Researcher: The starting design is a nanobody against transcription elongation factor GreAB from Cytophagia.

Target sequence: MNTIDEAMIAILQKRLELSKLSYSDDTYDDVEEVLHDLEDDFNEKYGDQLEEILEKVHIKHCPESDVLLPTAYLAKKFVETADGEIEIGKKEGVEVEWVEDPDAAARLVLLPSPTRILLMTPKGISVVWEA

Starting nanobody: EVQLVESGGGLVQPGRSLTLSCAASGFTVSDYAMGWYRQAPGKQRELVAAIIGIFKIYADSVKGRFTISRDNAKNSIYLQMNSLRPEDTALYYCARLANPSDKEPEQYWGQGTQVTVSS

Backbone model:
Amino acid sequence: MNTIDEAMIAILQKRLELSKLSYSDDTYDDVEEVLHDLEDDFNEKYGDQLEEILEKVHIKHCPESDVLLPTAYLAKKFVETADGEIEIGKKEGVEVEWVEDPDAAARLVLLPSPTRILLMTPKGISVVWEA
Amino acid sequence: EVQLVESGGGLVQPGRSLTLSCAASGFTVSDYAMGWYRQAPGKQRELVAAIIGIFKIYADSVKGRFTISRDNAKNSIYLQMNSLRPEDTALYYCARLANPSDKEPEQYWGQGTQVTVSS
């Protein structure tokens, strides 16, 4: 089953796997290639619908910022806890020029389960779209 | 009616620990993005930690020292604060984060609980 949430989880899991390897590990290139294939497949299958959603989010919250490919909004650096929870930092996602304060450090993050988009600012986090 | 009630604040020495609790009513905490915010005197309110499904997000200043958690059976969230520092002194608020899918999409706040770390 190739749901959007399952596909995002697969990308995050492969990013986590890659983060545990160094360039000297024999499997690094193979894992990186699989990750690139997962991201390409995701953007091909779900890109149009997610870009439409991201366009609406950008229009409302950060109209001066370009919309990127949906996989750019997924976390790139994160830690999985022993209980299977995922900790991400406030510097994850795509940096945007927030309409309410263009000088603020604002970021958009795409999360699975359910598919949702967060706006993260120095003052807080809000859900700006949810499936 | 959405209500958030914080507890567990107090006066502590640097290096000690506190656990903040937030009891929620009028909604189910596991269905929403939840967080802890704080406001020190003369400063803007800032996010400390958020819990959103399986994801936890922390401010850089507290990562490694604070842990947000959720107890669905008690419809509550918690903030375990370890290795407290004087700069952690603030009024701490429980929040249900803004959500455009909600009938009332606004962010909801509790009344706050004071944490004072005295050197």
């Amino acid at each position: 089953m190739n749901t959007i949430d399952e596909a995002m989880i697969a990308i995050l899991q492969k990013r986590l796997e890659l983060s545990k390897l160094s360039y000297s590990d024999d499997t690094y290139d193979d894992v990186e290639e699989v990750l690139h294939d997962l991201e390409d497949d995701f953007n091909e299958k779900y890109g149009d619908q997610l870009e439409e959603i991201l366009e609406k989010v950008h229009i409302k919250h950060c109209p001066e910022s370009d919309v990127l490919l949906p996989t750019a909004y997924l976390a790139k650096k994160f830690v999985e806890t022993a209980d299977g929870e995922i900790e991400i930092g406030k510097k994850e996602g795509v940096e945007v020029e927030w309409v309410e304060d263009p000088d603020a450090a604002a970021r958009l993050v795409l999360l699975p389960s359910p598919t949702r988009i967060l706006l993260m600012t120095p003052k807080g986090i809000s859900v700006v779209w949810e499936a | 009616e959405v209500q958030l009630v914080e507890s567990g604040g107090g006066l502590v020495q640097p290096g000690r620990s506190l656990t903040l609790s937030c009891a929620a009513s009028g909604f189910t905490v596991s269905d929403y993005a939840m967080g802890w915010y704080r406001q020190a005197p003369g400063k803007q309110r800032e996010l400390v930690a958020a819990i959103i499904g399986i994801f936890k997000i922390y401010a850089d200043s507290v990562k490694g020292r604070f842990t947000i958690s959720r107890d669905n059976a008690k419809n509550s969230i918690y903030l375990q604060m370890n290795s407290l520092r004087p700069e952690d002194t603030a009024l701490y608020y429980c929040a249900r984060l803004a959500n455009p899918s909600d009938k009332e999409p606004e962010q909801y706040w509790g009344q706050g609980t004071q944490v004072t770390v005295s050197s």

How does it sit?

Modeller: All structures and binding effects here are computed, not measured. Numbering is sequential along each chain, without an antibody scheme. The nanobody's CDR2 loop pairs backbones with the target strand at I86 and I88 and covers nearby hydrophobic residues. CDR3 runs along target V127 to E130, while framework residues Y37 and L47 meet target G124 and I125.

Researcher: How does I52→V in the binder affect the thermodynamic favourability of binding?

Modeller: It is predicted to go up, so this becomes the working design. In CDR2, isoleucine touches target R116 and L118, with its backbone hydrogen-bonded to R116. Valine loses that bond but keeps both contacts and adds target L111, suggesting that the smaller branched side chain fits better.

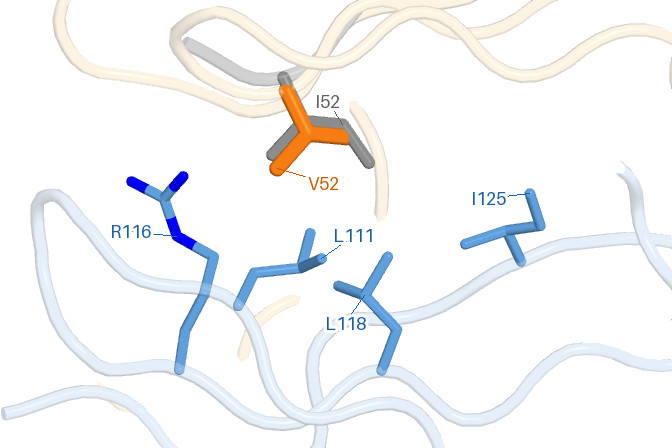
I52→V is shown with the old side chain gray, the new one orange, and target L111, R116, L118 and I125 blue. The close-ups each come from a single predicted structure, whose polar contacts are dashed; the text goes by what most predictions agree on, which may be fewer bonds.

Researcher: Is F55→M something I'd regret ordering?

Modeller: Probably; predicted binding gets worse. This CDR2 phenylalanine lies against target L12, I86, L111 and P112. Methionine trades L12 for I88, and binder I54 stops packing against target I86, although binder Y58 gains a backbone bond to I88. A flexible chain may fill this hydrophobic patch less well than a ring.

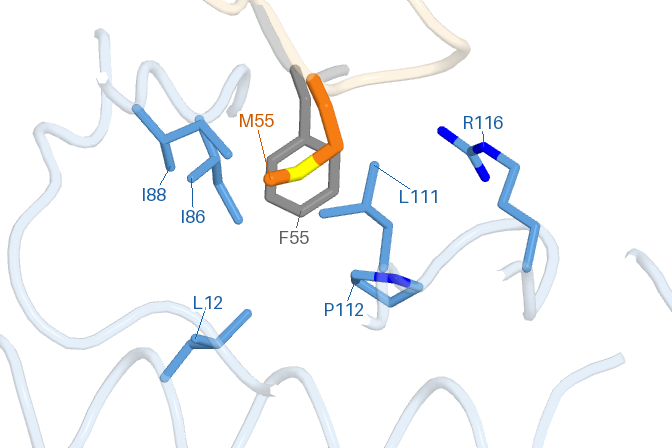
F55→M is shown with target L12, I86, I88, L111, P112 and R116.

Researcher: Does the variant with D31→G and D102→T retain, exceed or fall short of the working design's binding?

Modeller: It exceeds it in the predictions, and both substitutions carry forward. Neither position 31 in CDR1 nor 102 in CDR3 makes a lasting target contact, before or after. Removing negative charge might help against an acidic target, but the contacts don't explain the gain, and neither substitution can be credited alone.

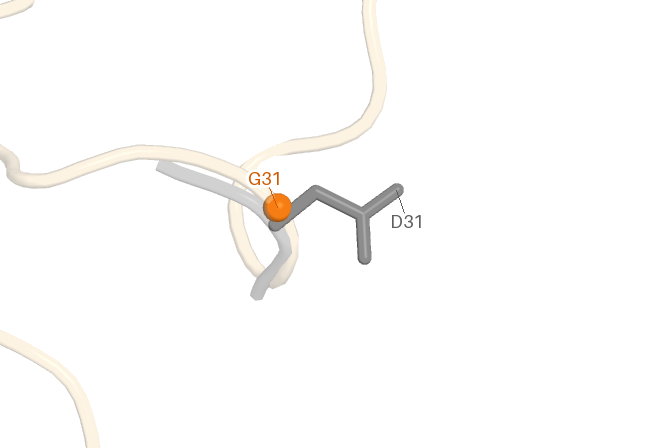
D31→G is shown, with no target residue near enough to draw.

Researcher: Do K56→T and A98→P together render the binder less effective?

Modeller: Yes, it is predicted to bind less well. In CDR2, threonine keeps the backbone bonds to target I86 and I88 but loses lysine's packing and salt bridge with E85. In CDR3, proline keeps the backbone bond to target V127 and adds contact with S126. Binder Y37 also loses its bond to target I125. This variant alone cannot apportion the blame.

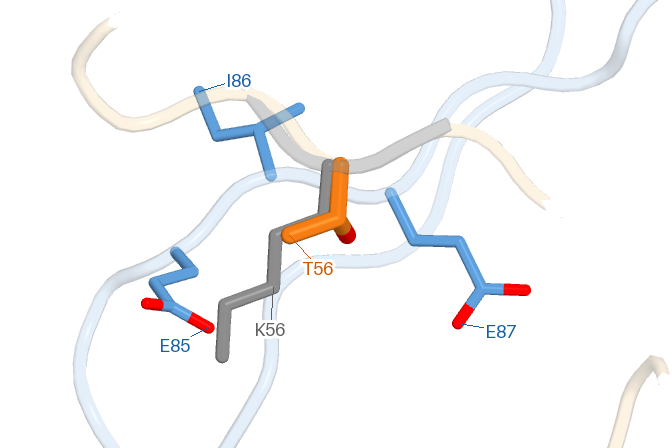
K56→T is shown with target E85, I86 and E87.

Researcher: How does K56→T alone affect the favourability of binding?

Modeller: Computed favourability goes down. The backbone pairing again survives, while the packing and salt bridge with target E85 disappear. A short, neutral threonine cannot offer lysine's positive charge to that glutamate, which probably accounts for the loss.

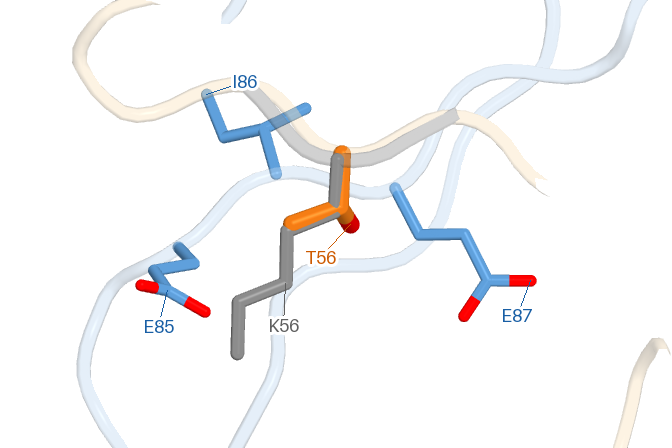
K56→T appears beside target E85, I86 and E87.

Researcher: Would I regret ordering A98→T?

Modeller: Probably; binding is expected to weaken. Alanine and threonine make the same backbone bond to target V127, and binder P100 even gains contact with that valine. The contacts leave this decline unexplained.

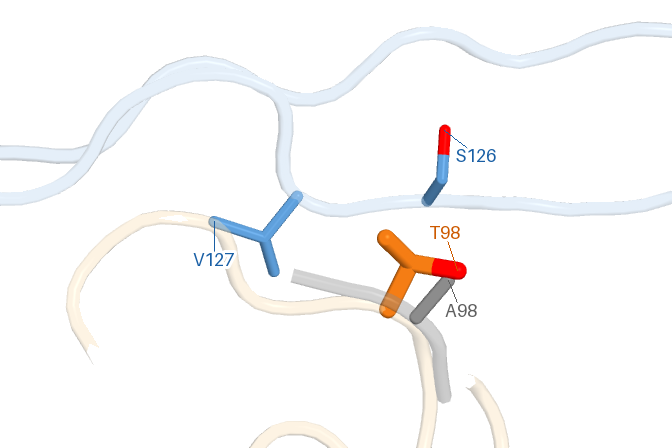
A98→T is shown with target S126 and V127.

Researcher: Does A50→M match, exceed or fall short of the working design?

Modeller: Its predicted binding falls far short. This CDR2 alanine only grazes target I125. Methionine presses against it, but binder V52 loses target L111 and L118, and binder I57 loses target I88, which binder F55 now touches. The added bulk seems to push its neighbours out of place.

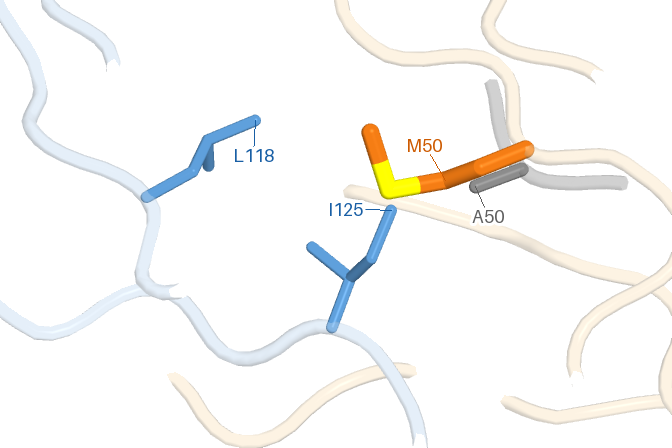
A50→M is shown with target L118 and I125.

Researcher: Does A98→K make the binder less effective?

Modeller: Yes, modelled binding is weaker. Lysine preserves alanine's backbone bond to target V127 and gains no salt bridge. As with threonine, the contacts show no clear cause, though this position may simply prefer a small side chain.

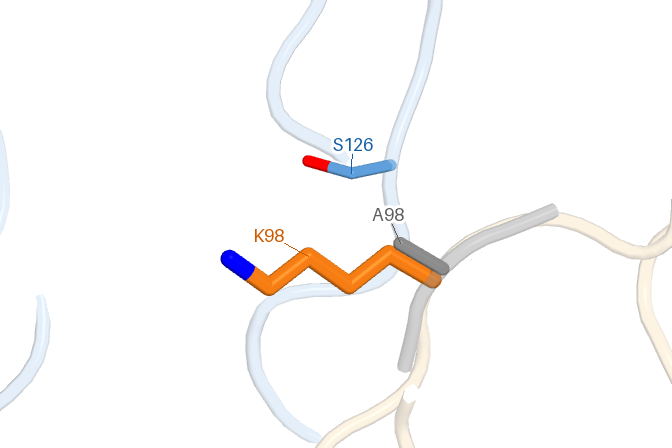
A98→K is shown with target S126.

Researcher: What do V52→M and I57→V together do to the favourability of binding?

Modeller: It drops sharply in the predictions. Methionine keeps target L111 and L118 but loses R116. Also in CDR2, isoleucine 57 spans target I88, M120 and I125, whereas the shorter valine reaches only I125. Binder F55 picks up target I88, and binder Y37 loses its bond to I125. Poorer packing is a plausible cause, but the substitutions' effects cannot be separated.

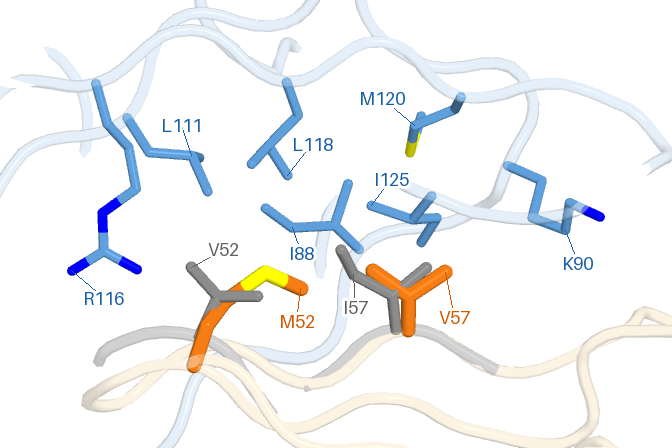
V52→M and I57→V are shown with target I88, K90, L111, R116, L118, M120 and I125.

Researcher: Binding-wise, would I regret ordering P100→A?

Modeller: No, it improves predicted binding and joins the working design. Both residues touch target V128 from CDR3, but alanine adds a backbone hydrogen bond with target V127. Proline has no amide hydrogen to donate, so replacing it probably lets the loop pair more fully with the target strand.

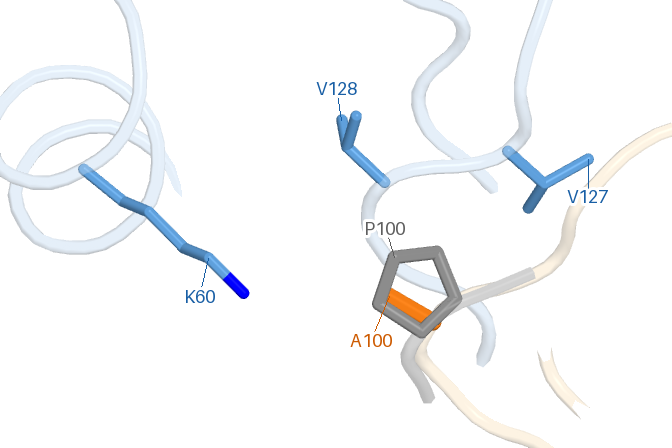
P100→A is shown with target K60, V127 and V128.

Researcher: Does N99→S retain the binding of this new working design, exceed it or fall short?

Modeller: It is predicted to fall short. This CDR3 asparagine rests against target V127 and hydrogen-bonds to E130. Serine scarcely reaches either, and binder S101 loses its bond to the E130 backbone. Though still polar, serine appears too short to support this arrangement.

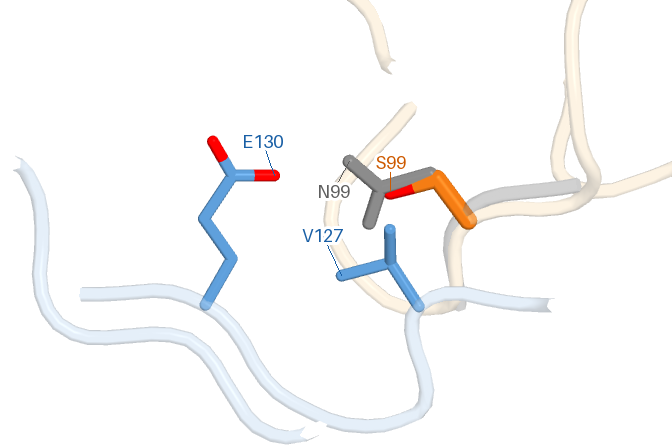
N99→S is shown with target V127 and E130.

Researcher: Does I54→F render the binder less effective?

Modeller: No, it is predicted to bind about equally well, and the working design keeps isoleucine. Either CDR2 residue touches target I86 and pairs with its backbone. Phenylalanine adds target S113, and binder K56 gains a salt bridge to target D83, yet these extra contacts bring no clear computed benefit.

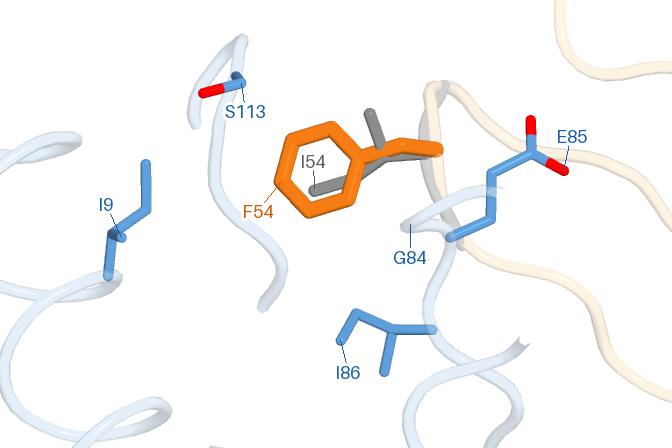
I54→F is shown with target I9, G84, E85, I86 and S113.

Researcher: How is the favourability of binding affected by I57→W?

Modeller: Predicted favourability falls steeply. Tryptophan keeps target M120 and I125 but loses I88. Binder Y37 loses its bond to target I125, and binder I54 its packing on target I86. New contacts form from binder L47, F55 and D60 to target G124, I88 and K90, respectively, suggesting that the large ring shifts the interface into a poorer fit.

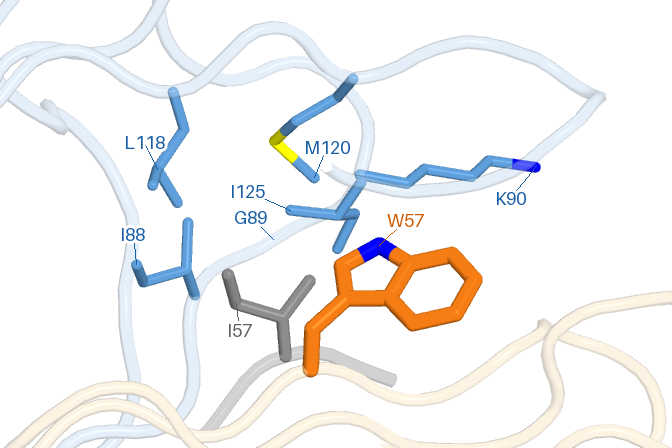
I57→W is shown with target I88, G89, K90, L118, M120 and I125.

Researcher: Is V52→Y with K56→Y an order I'd regret?

Modeller: Probably; predicted binding is far worse. In the working design, valine touches target L111, R116 and L118, and lysine pairs with target E85. The variant cannot be placed reliably on the target, so its contacts are unknown. Crowding and lost charge are possible causes, but neither tyrosine can be singled out.

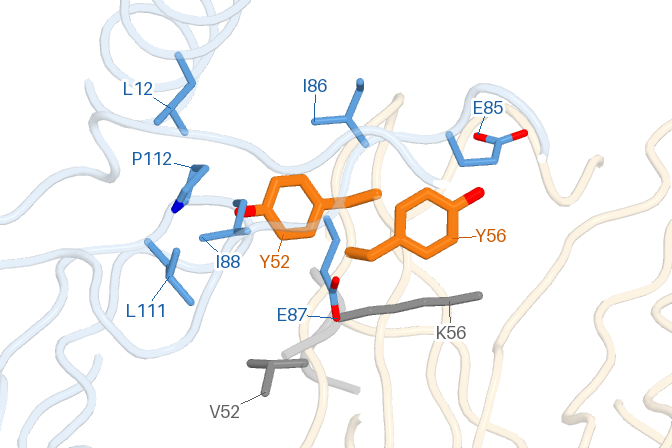
V52→Y and K56→Y are shown with target L12, E85, I86, E87, I88, L111 and P112.

Researcher: Does F55→L keep, exceed or fall short of the working design's binding?

Modeller: It falls far short in the predictions. Leucine keeps target I86 and L111 and adds I88, but gives up L12 and P112. Binder V52 also loses target L111. Both leucine and methionine miss L12, which suggests that the ring's shape and reach matter beyond hydrophobicity alone.

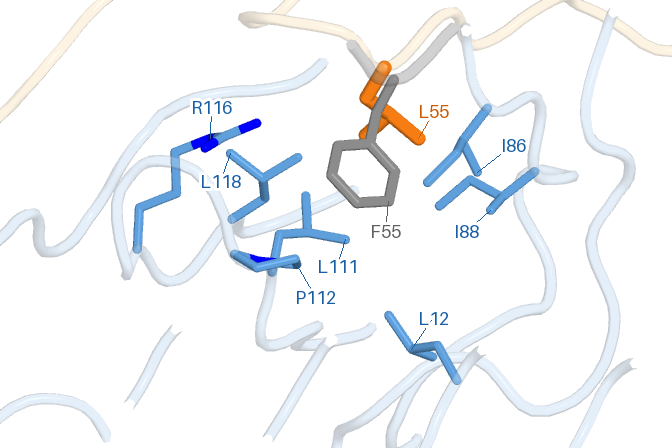
F55→L is shown with target L12, I86, I88, L111, P112, R116 and L118.

Researcher: Does N99→Q leave the binder less effective?

Modeller: Yes, computed binding is weaker. Glutamine keeps the contact with target V127 and the bond to E130, but binder S101 now bonds to E130's side chain instead of its backbone. Serine at 99 costs that same backbone bond, so asparagine's length may be what positions this part of the loop.

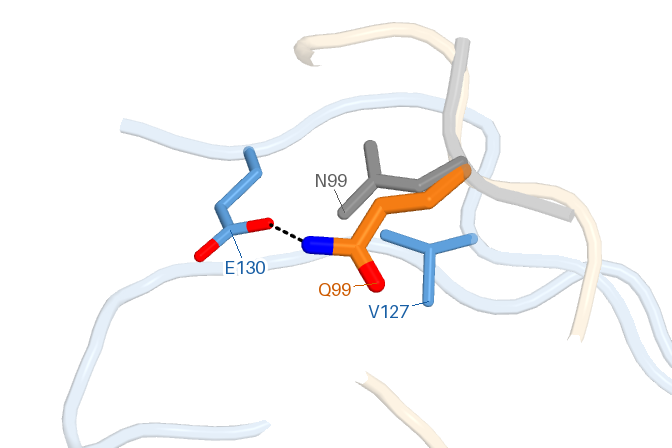
N99→Q is shown with target V127 and E130.

Researcher: Which design comes out best overall?

Modeller: The one carrying D31→G, I52→V, P100→A and D102→T. It is predicted to bind far better than the start, and its interface is modelled with confidence.

Final sequence: EVQLVESGGGLVQPGRSLTLSCAASGFTVSGYAMGWYRQAPGKQRELVAAIVGIFKIYADSVKGRFTISRDNAKNSIYLQMNSLRPEDTALYYCARLANASTKEPEQYWGQGTQVTVSS

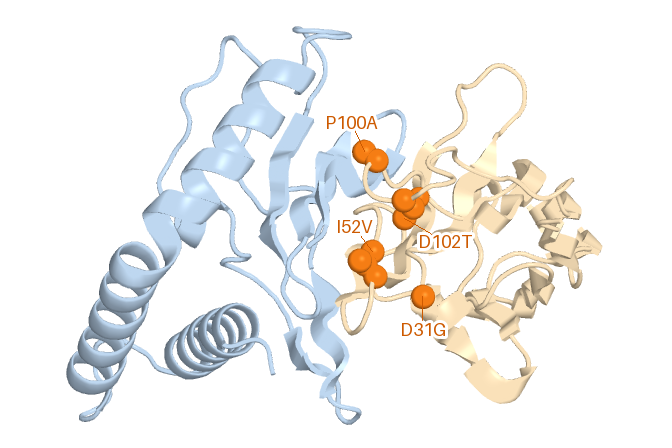
The final complex is shown with the target pale blue, the binder pale orange, and side chains that differ from the start as orange spheres.

Researcher: What does this target want from a binder?

Modeller: The predictions favour backbone pairing with its strands, supported by closely fitted hydrophobic side chains. In CDR2, that means compact valine at 52 against target L111, R116 and L118, phenylalanine at 55 reaching target L12, and isoleucine at 57 spanning target I88, M120 and I125. Binder positions 54 and 56 supply the backbone pairing: 54 accepts isoleucine or phenylalanine, while 56 does best with lysine facing target E85.

In CDR3, they favour alanines at 98 and 100 pairing with target V127, and asparagine at 99 with S101 engaging target E130. Binder Y37, L47 and L97 stay around target I125, and binder Y58 beside target E87, though no variant tests them. Replacing the binder's aspartates at 31 and 102 is favoured as a pair.

The predictions argue against bulk at 50 or 57, threonine or lysine at 98, proline at 100, a shorter or longer side chain at 99, and losing the ring at 55 or the charge at 56.